Nanobody against an AbfB domain from Actinoplanes: design notes

The target is an AbfB domain-containing protein from Actinoplanes, and the sequence used here may be one domain of a longer protein. AbfB domains are best known as carbohydrate-binding modules that recognise arabinose-containing polysaccharides. The binder is a nanobody of 113 residues. Residues are numbered sequentially along each chain shown, not by an antibody scheme.

Target sequence: MSLSSANAAGRYVTAPGGYVLLTAVGPDDPVAARRQATFQVVAGLNDRTCFSFRSADGRYLRHASWRLRLNPSDGSALFRGDATFCPQAGQPAGSVLLESSNYPGWFLRHRGDELWVDQFDGSPGFRADGSFLVRPALAD
Starting nanobody: QVQLVESGGGLVQPGRSLRLSCAASGYPISTYDMAWYRQAPGKQRELVASIFAGGLKLYADSVKGRFTISRDNGKNTVYLQMNSLKPEDTAVYYCNVDFRDYWGQGTQVTVSS

Predicted complex (target, then binder):
């Protein structure tokens, strides 16, 4: 599966390196670029009602110092919490907000091309930046 | 005023099948993400399957290949087809809309010889 921004059309959560970015990715891009936007949704490592997102090489999306990263698990409770995101209804309908499991009230959102976990401020702008669509994988 | 009513549970032997239904009223389900969760006694509620508004389906690893989530927009109903049932599938099953913290009474599934 892939995650696209609900308010930035054609832009996907991608992990070209250790940091995660919101990037334009299409079907004509190289396989490597499309794989960087491809994740498996699994039961949350910290809470099975929530999600964790695993890359093909076994690394996980997780926050650290509030920035979203792609890292291998170290098996710790901290990592499991950092890598677990709990869904809520986003805007528009059919999109999701992703709340940090270990920091309630803090949500994944984009700041331009960067992905951060920020405290929800109640604004429509925050909700728009934090809303993602679950889409088919861009690559295997 | 959105109401979700789960049905189709029962007592069955291992290896048998059941189909759960979640009838929704108030709003069309075609524009929402729908999910099935389950909770066994003394355990945390867990995600079983999701069907997103775009049609993508997700399954918990423990049910992949055995369970199928589907949606009938004309009947405003979500289904969970449960094949090859195991005792570990014994739980109360809950339907959910948009991952909201709103839960009905659920439907009991008991798999026992």

The site on the target is mostly small and greasy. Its strands contribute Met1, Val41, Val42, Ala43, Phe51, Pro87, Gln88, Ala89, Val96 and Val134, and its loops add Arg48, Thr49, Ala93, Gly94, Ser95 and Pro136. Arg48 is the one clearly charged residue in the patch.

In the starting model, the nanobody's CDR1 sits by the target's Ala93 and Gly94: Thr31 makes a backbone-to-backbone hydrogen bond with Gly94, Tyr32 rests on Ala93 and Asp33 on Gly94. In CDR2, Phe52 lies against the target's Val134 and Leu58 against Val41. In CDR3, Asp98 pairs backbone to backbone with Ala89, and Phe99 fills a space between Phe51, Pro87 and Val96. The framework helps too, with Tyr37 on Thr49, a Glu46 salt bridge to Arg48, and Leu47 on Phe51.

The structures and the binding outcomes on this page are all computed estimates, and none has been measured in the lab. Each step is compared with the parent, meaning the best design so far; a variant predicted to beat it becomes the next parent.

Step 1 makes two swaps, F52R in CDR2 and F99W in CDR3. Following them, the target is predicted to be bound far worse than by the parent, which stays. Phe52 had covered the target's Val134, and Phe99 had sat among Phe51, Pro87 and Val96. With both changed, the model no longer settles on a clear placement. A charged arginine probably suits the greasy surface around Val134 poorly, but the pair can't be separated.

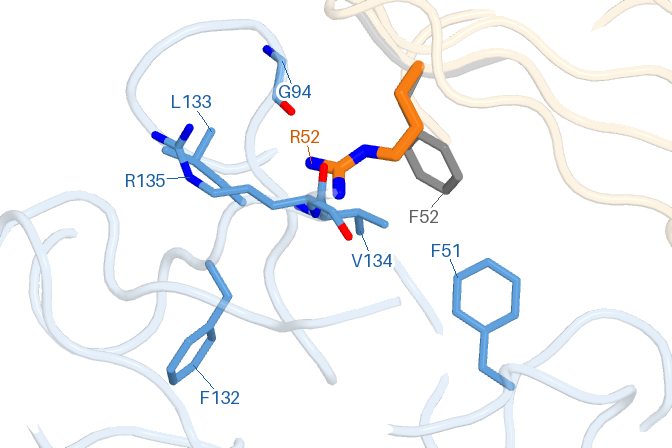
Close-up of F52R laid onto the earlier design's pose, old side chain gray, new one orange, with target residues Phe51, Gly94, Phe132, Leu133, Val134 and Arg135 in blue. Dashes in these pictures mark polar contacts in a single prediction; the discussion ignores those that don't recur across predictions.

Step 2 pairs F52I in CDR2 with D98A in CDR3. Binding after these swaps is predicted to be far worse than that of the parent, so neither is kept. Isoleucine is still greasy but has no aromatic ring to lay on the target's Val134. Alanine removes the charge of Asp98, whose backbone pairs with Ala89. The modelled complex loses its definition, and either swap could be responsible.

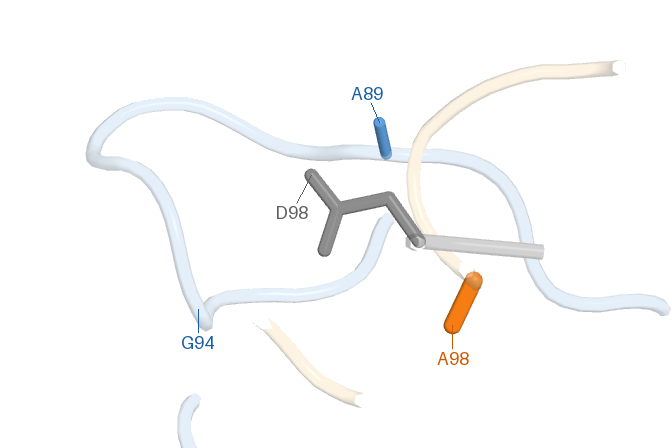
Close-up of D98A laid onto the earlier design's pose, with target residues Ala89 and Gly94.

Step 3 makes two swaps in CDR2, F52V and L56I. With them, binding comes out far weaker than for the parent in the prediction, and the parent stands. Leu56 only grazes the target's Met1, Val134 and Arg135 at this stage, while Phe52 makes firm contact with Val134. Valine is much smaller than phenylalanine, so lost bulk at position 52 may be the larger problem, though the step doesn't isolate it.

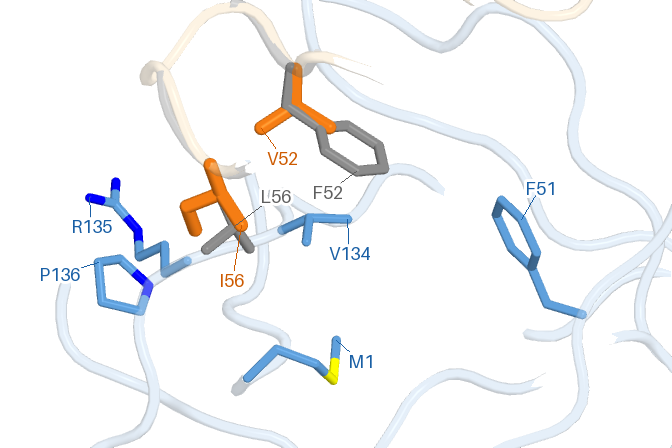
Close-up of L56I and F52V laid onto the earlier design's pose, with target residues Met1, Phe51, Val134, Arg135 and Pro136.

Step 4 tests a single swap, F52L. Assessed for binding to the target, this variant is predicted to bind far less strongly than the parent and is dropped. Leucine keeps the greasy character that faces the target's Val134 but gives up the aromatic ring, and the model can't place the complex clearly. As nothing else changes, the loss belongs to this swap, and the ring is a likely reason.

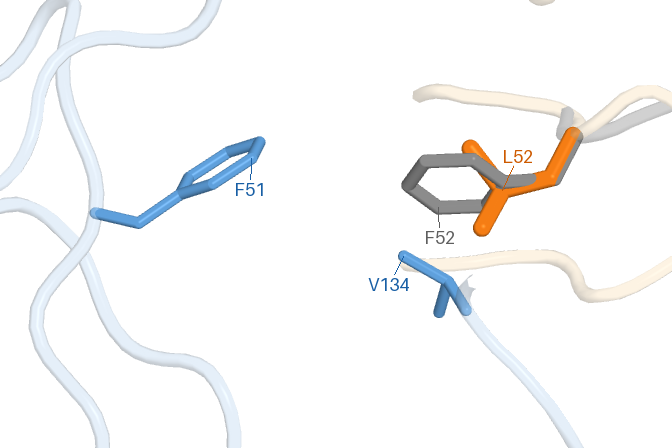
Close-up of F52L laid onto the earlier design's pose, with target residues Phe51 and Val134.

Step 5 is another single swap, D98E in CDR3. It is likely a large setback, by the same kind of prediction, and the parent is unchanged. Glutamate carries the same negative charge as aspartate on a longer side chain. Asp98 had lain against the target's Ala89 and paired with it through the backbone; with Glu98 no dependable placement remains. Since the charge is the same, the extra length is the likely trouble.

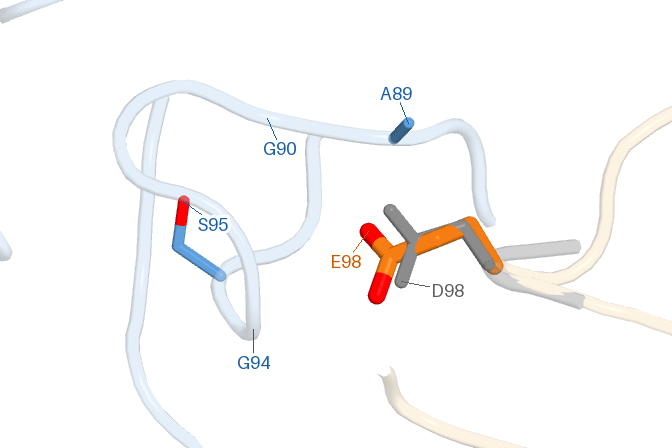
Close-up of D98E laid onto the earlier design's pose, with target residues Ala89, Gly90, Gly94 and Ser95.

Step 6 swaps one CDR1 residue, D33N. On this prediction, the swap would make binding stronger, and the variant becomes the parent. Asp33 had only rested against the target's Gly94. Asn33 still does, and its side chain now also hydrogen-bonds to the Gly94 backbone. Elsewhere, the binder's Phe52 reaches the target's Phe51 as well as Val134. A neutral amide of nearly the same size probably suits this spot better than a charged acid.

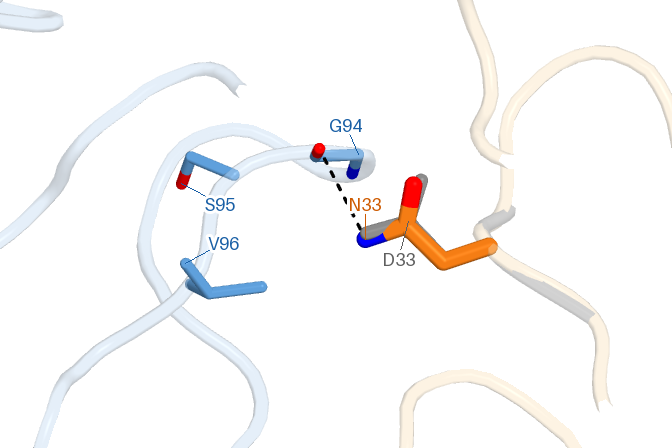
Close-up of D33N, with target residues Gly94, Ser95 and Val96.

Step 7 returns to the same position with N33W. Following this swap, the target is predicted to be bound far worse than by the parent, which is retained. Asn33 had both touched Gly94 and hydrogen-bonded to its backbone. Tryptophan is far larger, and the model finds no settled arrangement for it. Too much bulk close to Gly94 is the likely reason.

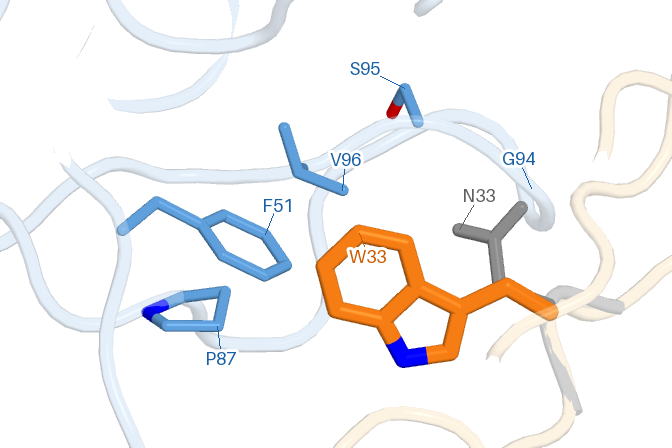
Close-up of N33W, with target residues Phe51, Pro87, Gly94, Ser95 and Val96.

Step 8 tries N33S. Binding after the swap is predicted to be worse than that of the parent, though not drastically so, and Asn33 stays. Serine is polar like asparagine but shorter. The hydrogen bond to the Gly94 backbone goes, and only a light touch on that glycine is left. The side chain is probably too short to do what Asn33 does.

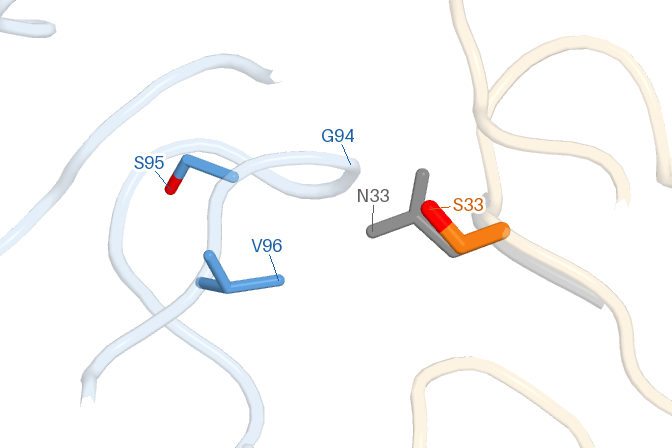
Close-up of N33S, with target residues Gly94, Ser95 and Val96.

Step 9 combines F52Y in CDR2 with F99V in CDR3. With both, binding is predicted to come out far weaker than for the parent, and they are set aside. In the parent, Phe52 covers the target's Phe51 and Val134, and Phe99 covers Phe51, Pro87 and Val96. Tyrosine keeps the ring but adds a polar hydroxyl, while valine loses both ring and size. The pose is lost, and the blame can't be divided between them.

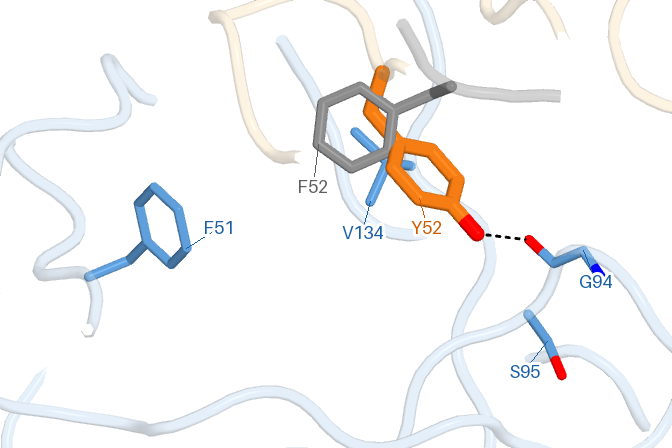
Close-up of F52Y, with target residues Phe51, Gly94, Ser95 and Val134.

Step 10 combines F52L with D98R. Tested against the target, this variant is predicted to bind far less strongly than the parent, so it goes no further. F52L already fared badly alone in the starting background. D98R also turns a negative charge into a positive one beside the target's Ala89. The model again gives no trustworthy placement, and the separate cost of the arginine stays unknown.

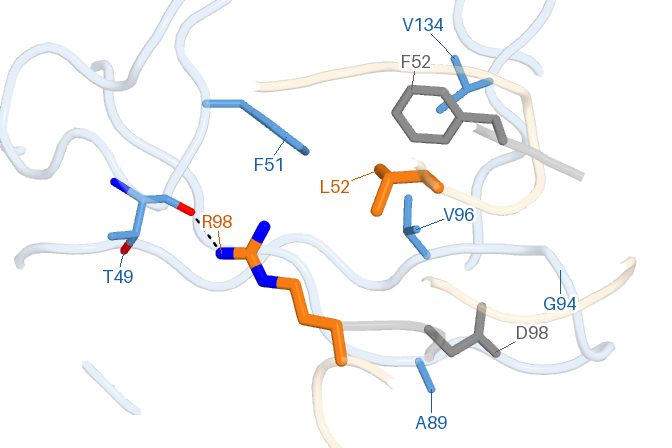
Close-up of F52L and D98R, with target residues Thr49, Phe51, Ala89, Gly94, Val96 and Val134.

Step 11 swaps L58F in CDR2 and F99I in CDR3. Together they are likely a large setback, as modelled, and the parent holds. Leu58 had been touching the target's Val41 and Phe51, and Phe99 its usual trio of Phe51, Pro87 and Val96. Isoleucine gives up the ring at 99 while phenylalanine adds one at 58. The complex becomes undefined, with no way to tell which change matters more.

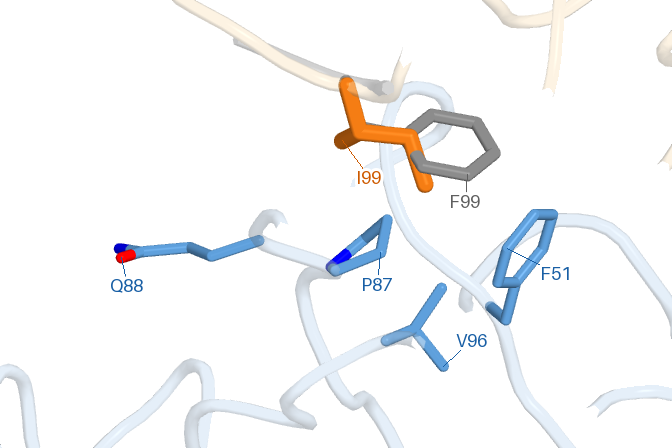
Close-up of F99I, with target residues Phe51, Pro87, Gln88 and Val96.

Step 12 makes one swap, F99L. On this prediction, it would make binding far weaker, and Phe99 is kept. Leucine is greasy and fairly large, yet the model can't hold the binder in a definite position once Phe99 no longer sits against Phe51, Pro87 and Val96. Here the swap stands alone, so the loss is its own. The missing aromatic ring is the likely cause.

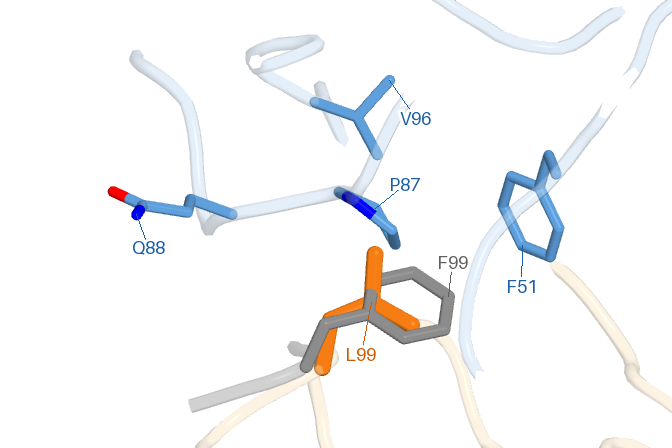
Close-up of F99L, with target residues Phe51, Pro87, Gln88 and Val96.

Step 13 pairs T31D in CDR1 with L58H in CDR2. Following these swaps, the target is predicted to be bound better than by the parent, and both carry forward. Asp31 keeps the backbone pairing with Gly94 that Thr31 had. His58 still touches the target's Val41 and Phe51, adds Val42, and hydrogen-bonds through its side chain to the Val41 backbone. The side chain of Asp98 also gains a hydrogen bond to the Gly94 backbone. The new contacts of His58 plausibly help, but the share of each swap is not known.

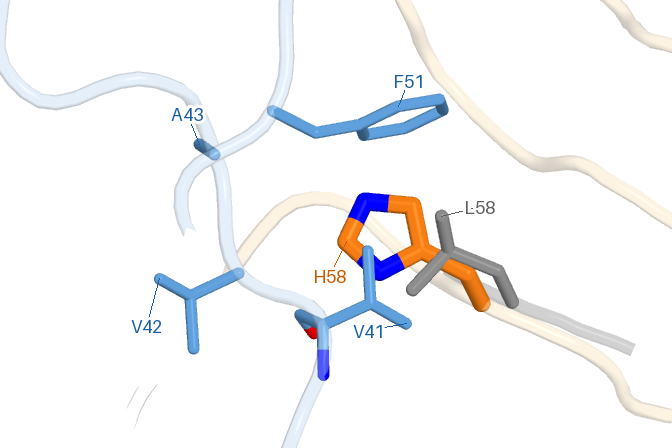
Close-up of L58H, with target residues Val41, Val42, Ala43 and Phe51.

Step 14 swaps D31E in CDR1 and L56W in CDR2. Binding after them is predicted to be worse than that of the parent, which remains in place. Glu31 keeps the backbone bond to Gly94. Trp56 spreads from Met1 alone to Met1, Val41, Val134, Arg135 and Pro136. Against that, Asp98 loses its side-chain bond to the Gly94 backbone. That loss may outweigh the wider contact, though the two swaps remain entangled.

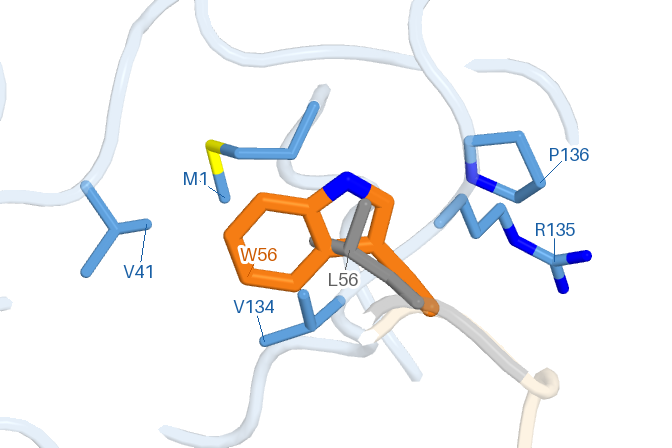
Close-up of L56W, with target residues Met1, Val41, Val134, Arg135 and Pro136.

Step 15 makes the swaps Y32W in CDR1 and L56S in CDR2. With these, binding comes out far weaker than for the parent in the prediction, and neither is adopted. The whole pose shifts. Trp32 has no lasting contact where Tyr32 had covered Ala93, Ser56 merely grazes the target, and Asp98 loses its bonds to both Ala89 and Gly94. Small, polar serine offers little to a greasy surface, but the tryptophan may matter as much.

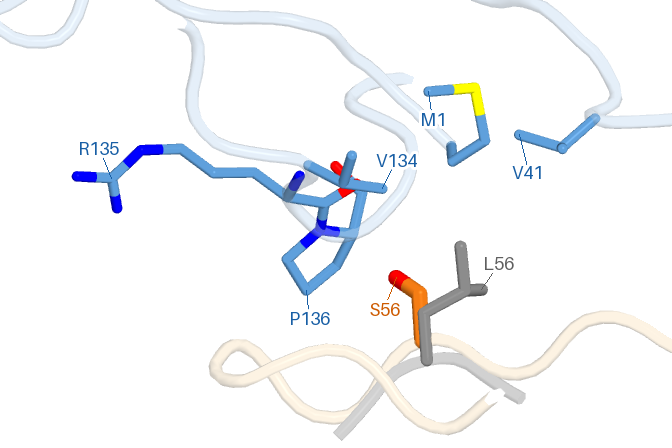
Close-up of L56S, with target residues Met1, Val41, Val134, Arg135 and Pro136.

Step 16 makes two more CDR2 swaps, S50V and K57I. Tested for binding to the target, the variant is predicted to bind more strongly than the parent and replaces it. Val50 skims the target's Phe51 just as Ser50 did, and position 57 has no lasting contact before or after. The one gain is nearby, where the binder's Ala53 now rests on Gly94. The contacts explain little of this result.

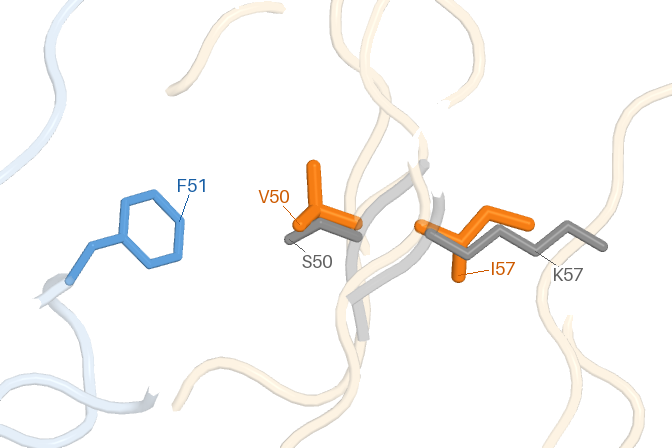
Close-up of S50V and K57I, with target residue Phe51.

Step 17 swaps F52M. It is likely a large setback, again by prediction, and Phe52 stays. Met52 still touches both the target's Phe51 and Val134, and the only recorded loss is Ala53 on Gly94. That seems too little to account for so large a drop. Methionine is greasy and flexible but not aromatic, which may be part of the answer.

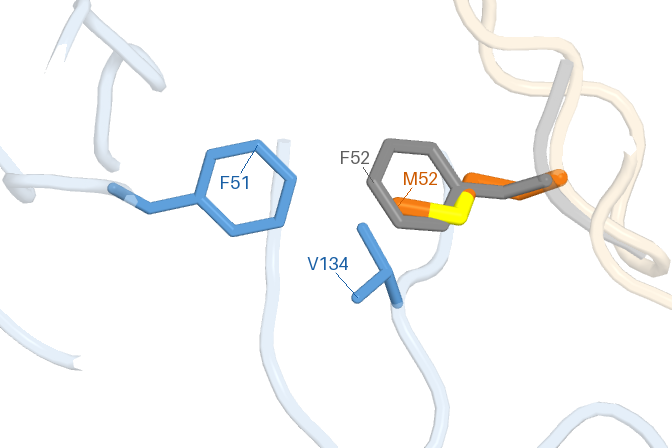
Close-up of F52M, with target residues Phe51 and Val134.

Step 18 combines N33M in CDR1 with F99Y in CDR3. On this prediction, the two would make binding far weaker, and the parent is left as it was. Methionine can't replace the hydrogen bond that Asn33 makes to Gly94, and tyrosine brings a hydroxyl into the greasy space around Phe51, Pro87 and Val96. The placement becomes unclear, and the two effects can't be told apart.

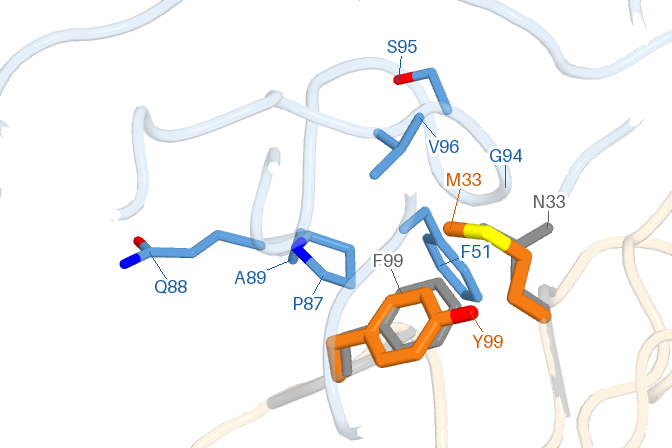
Close-up of F99Y and N33M, with target residues Phe51, Pro87, Gln88, Ala89, Gly94, Ser95 and Val96.

The best design overall is the variant from step 16, which carries T31D, D33N, S50V, K57I and L58H. It is predicted to bind far better than the starting nanobody, and its interface is modelled with confidence.

Final nanobody: QVQLVESGGGLVQPGRSLRLSCAASGYPISDYNMAWYRQAPGKQRELVAVIFAGGLIHYADSVKGRFTISRDNGKNTVYLQMNSLKPEDTAVYYCNVDFRDYWGQGTQVTVSS

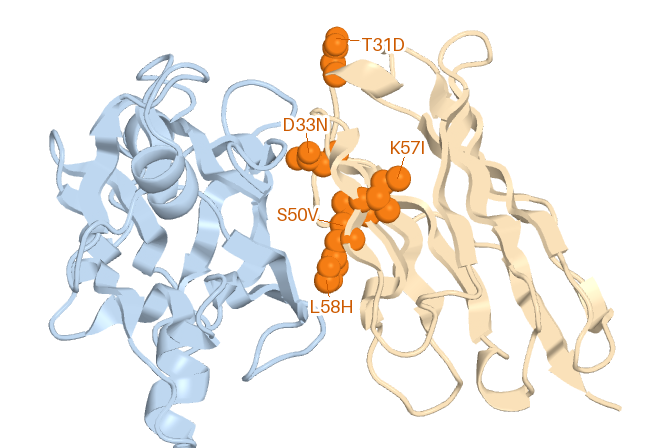
The whole final complex, target pale blue and binder pale orange, with the side chains that differ from the start as orange spheres.

What this target wants from a binder, as far as the predictions go, is two aromatic anchors and a careful polar fit around Gly94. The predictions favor phenylalanine at binder position 52, against the target's Phe51 and Val134; leucine and methionine each fail there alone, and every other replacement fails in company. They also favor phenylalanine at 99, against Phe51, Pro87 and Val96, where leucine fails alone and the remaining evidence is from paired swaps. Around Gly94, they favor asparagine at 33, with serine apparently too short and tryptophan too large, and a negatively charged aspartate at 98, since even glutamate is costly. Histidine at 58 looks useful for reaching Val41 and Val42, but it arrives together with T31D. Tyrosine at 32 and leucine at 56 are best left alone, on weaker evidence, because their replacements are only tested in pairs. The things to avoid are non-aromatic side chains at 52 and 99, bulk at 33, and any change of length at 98.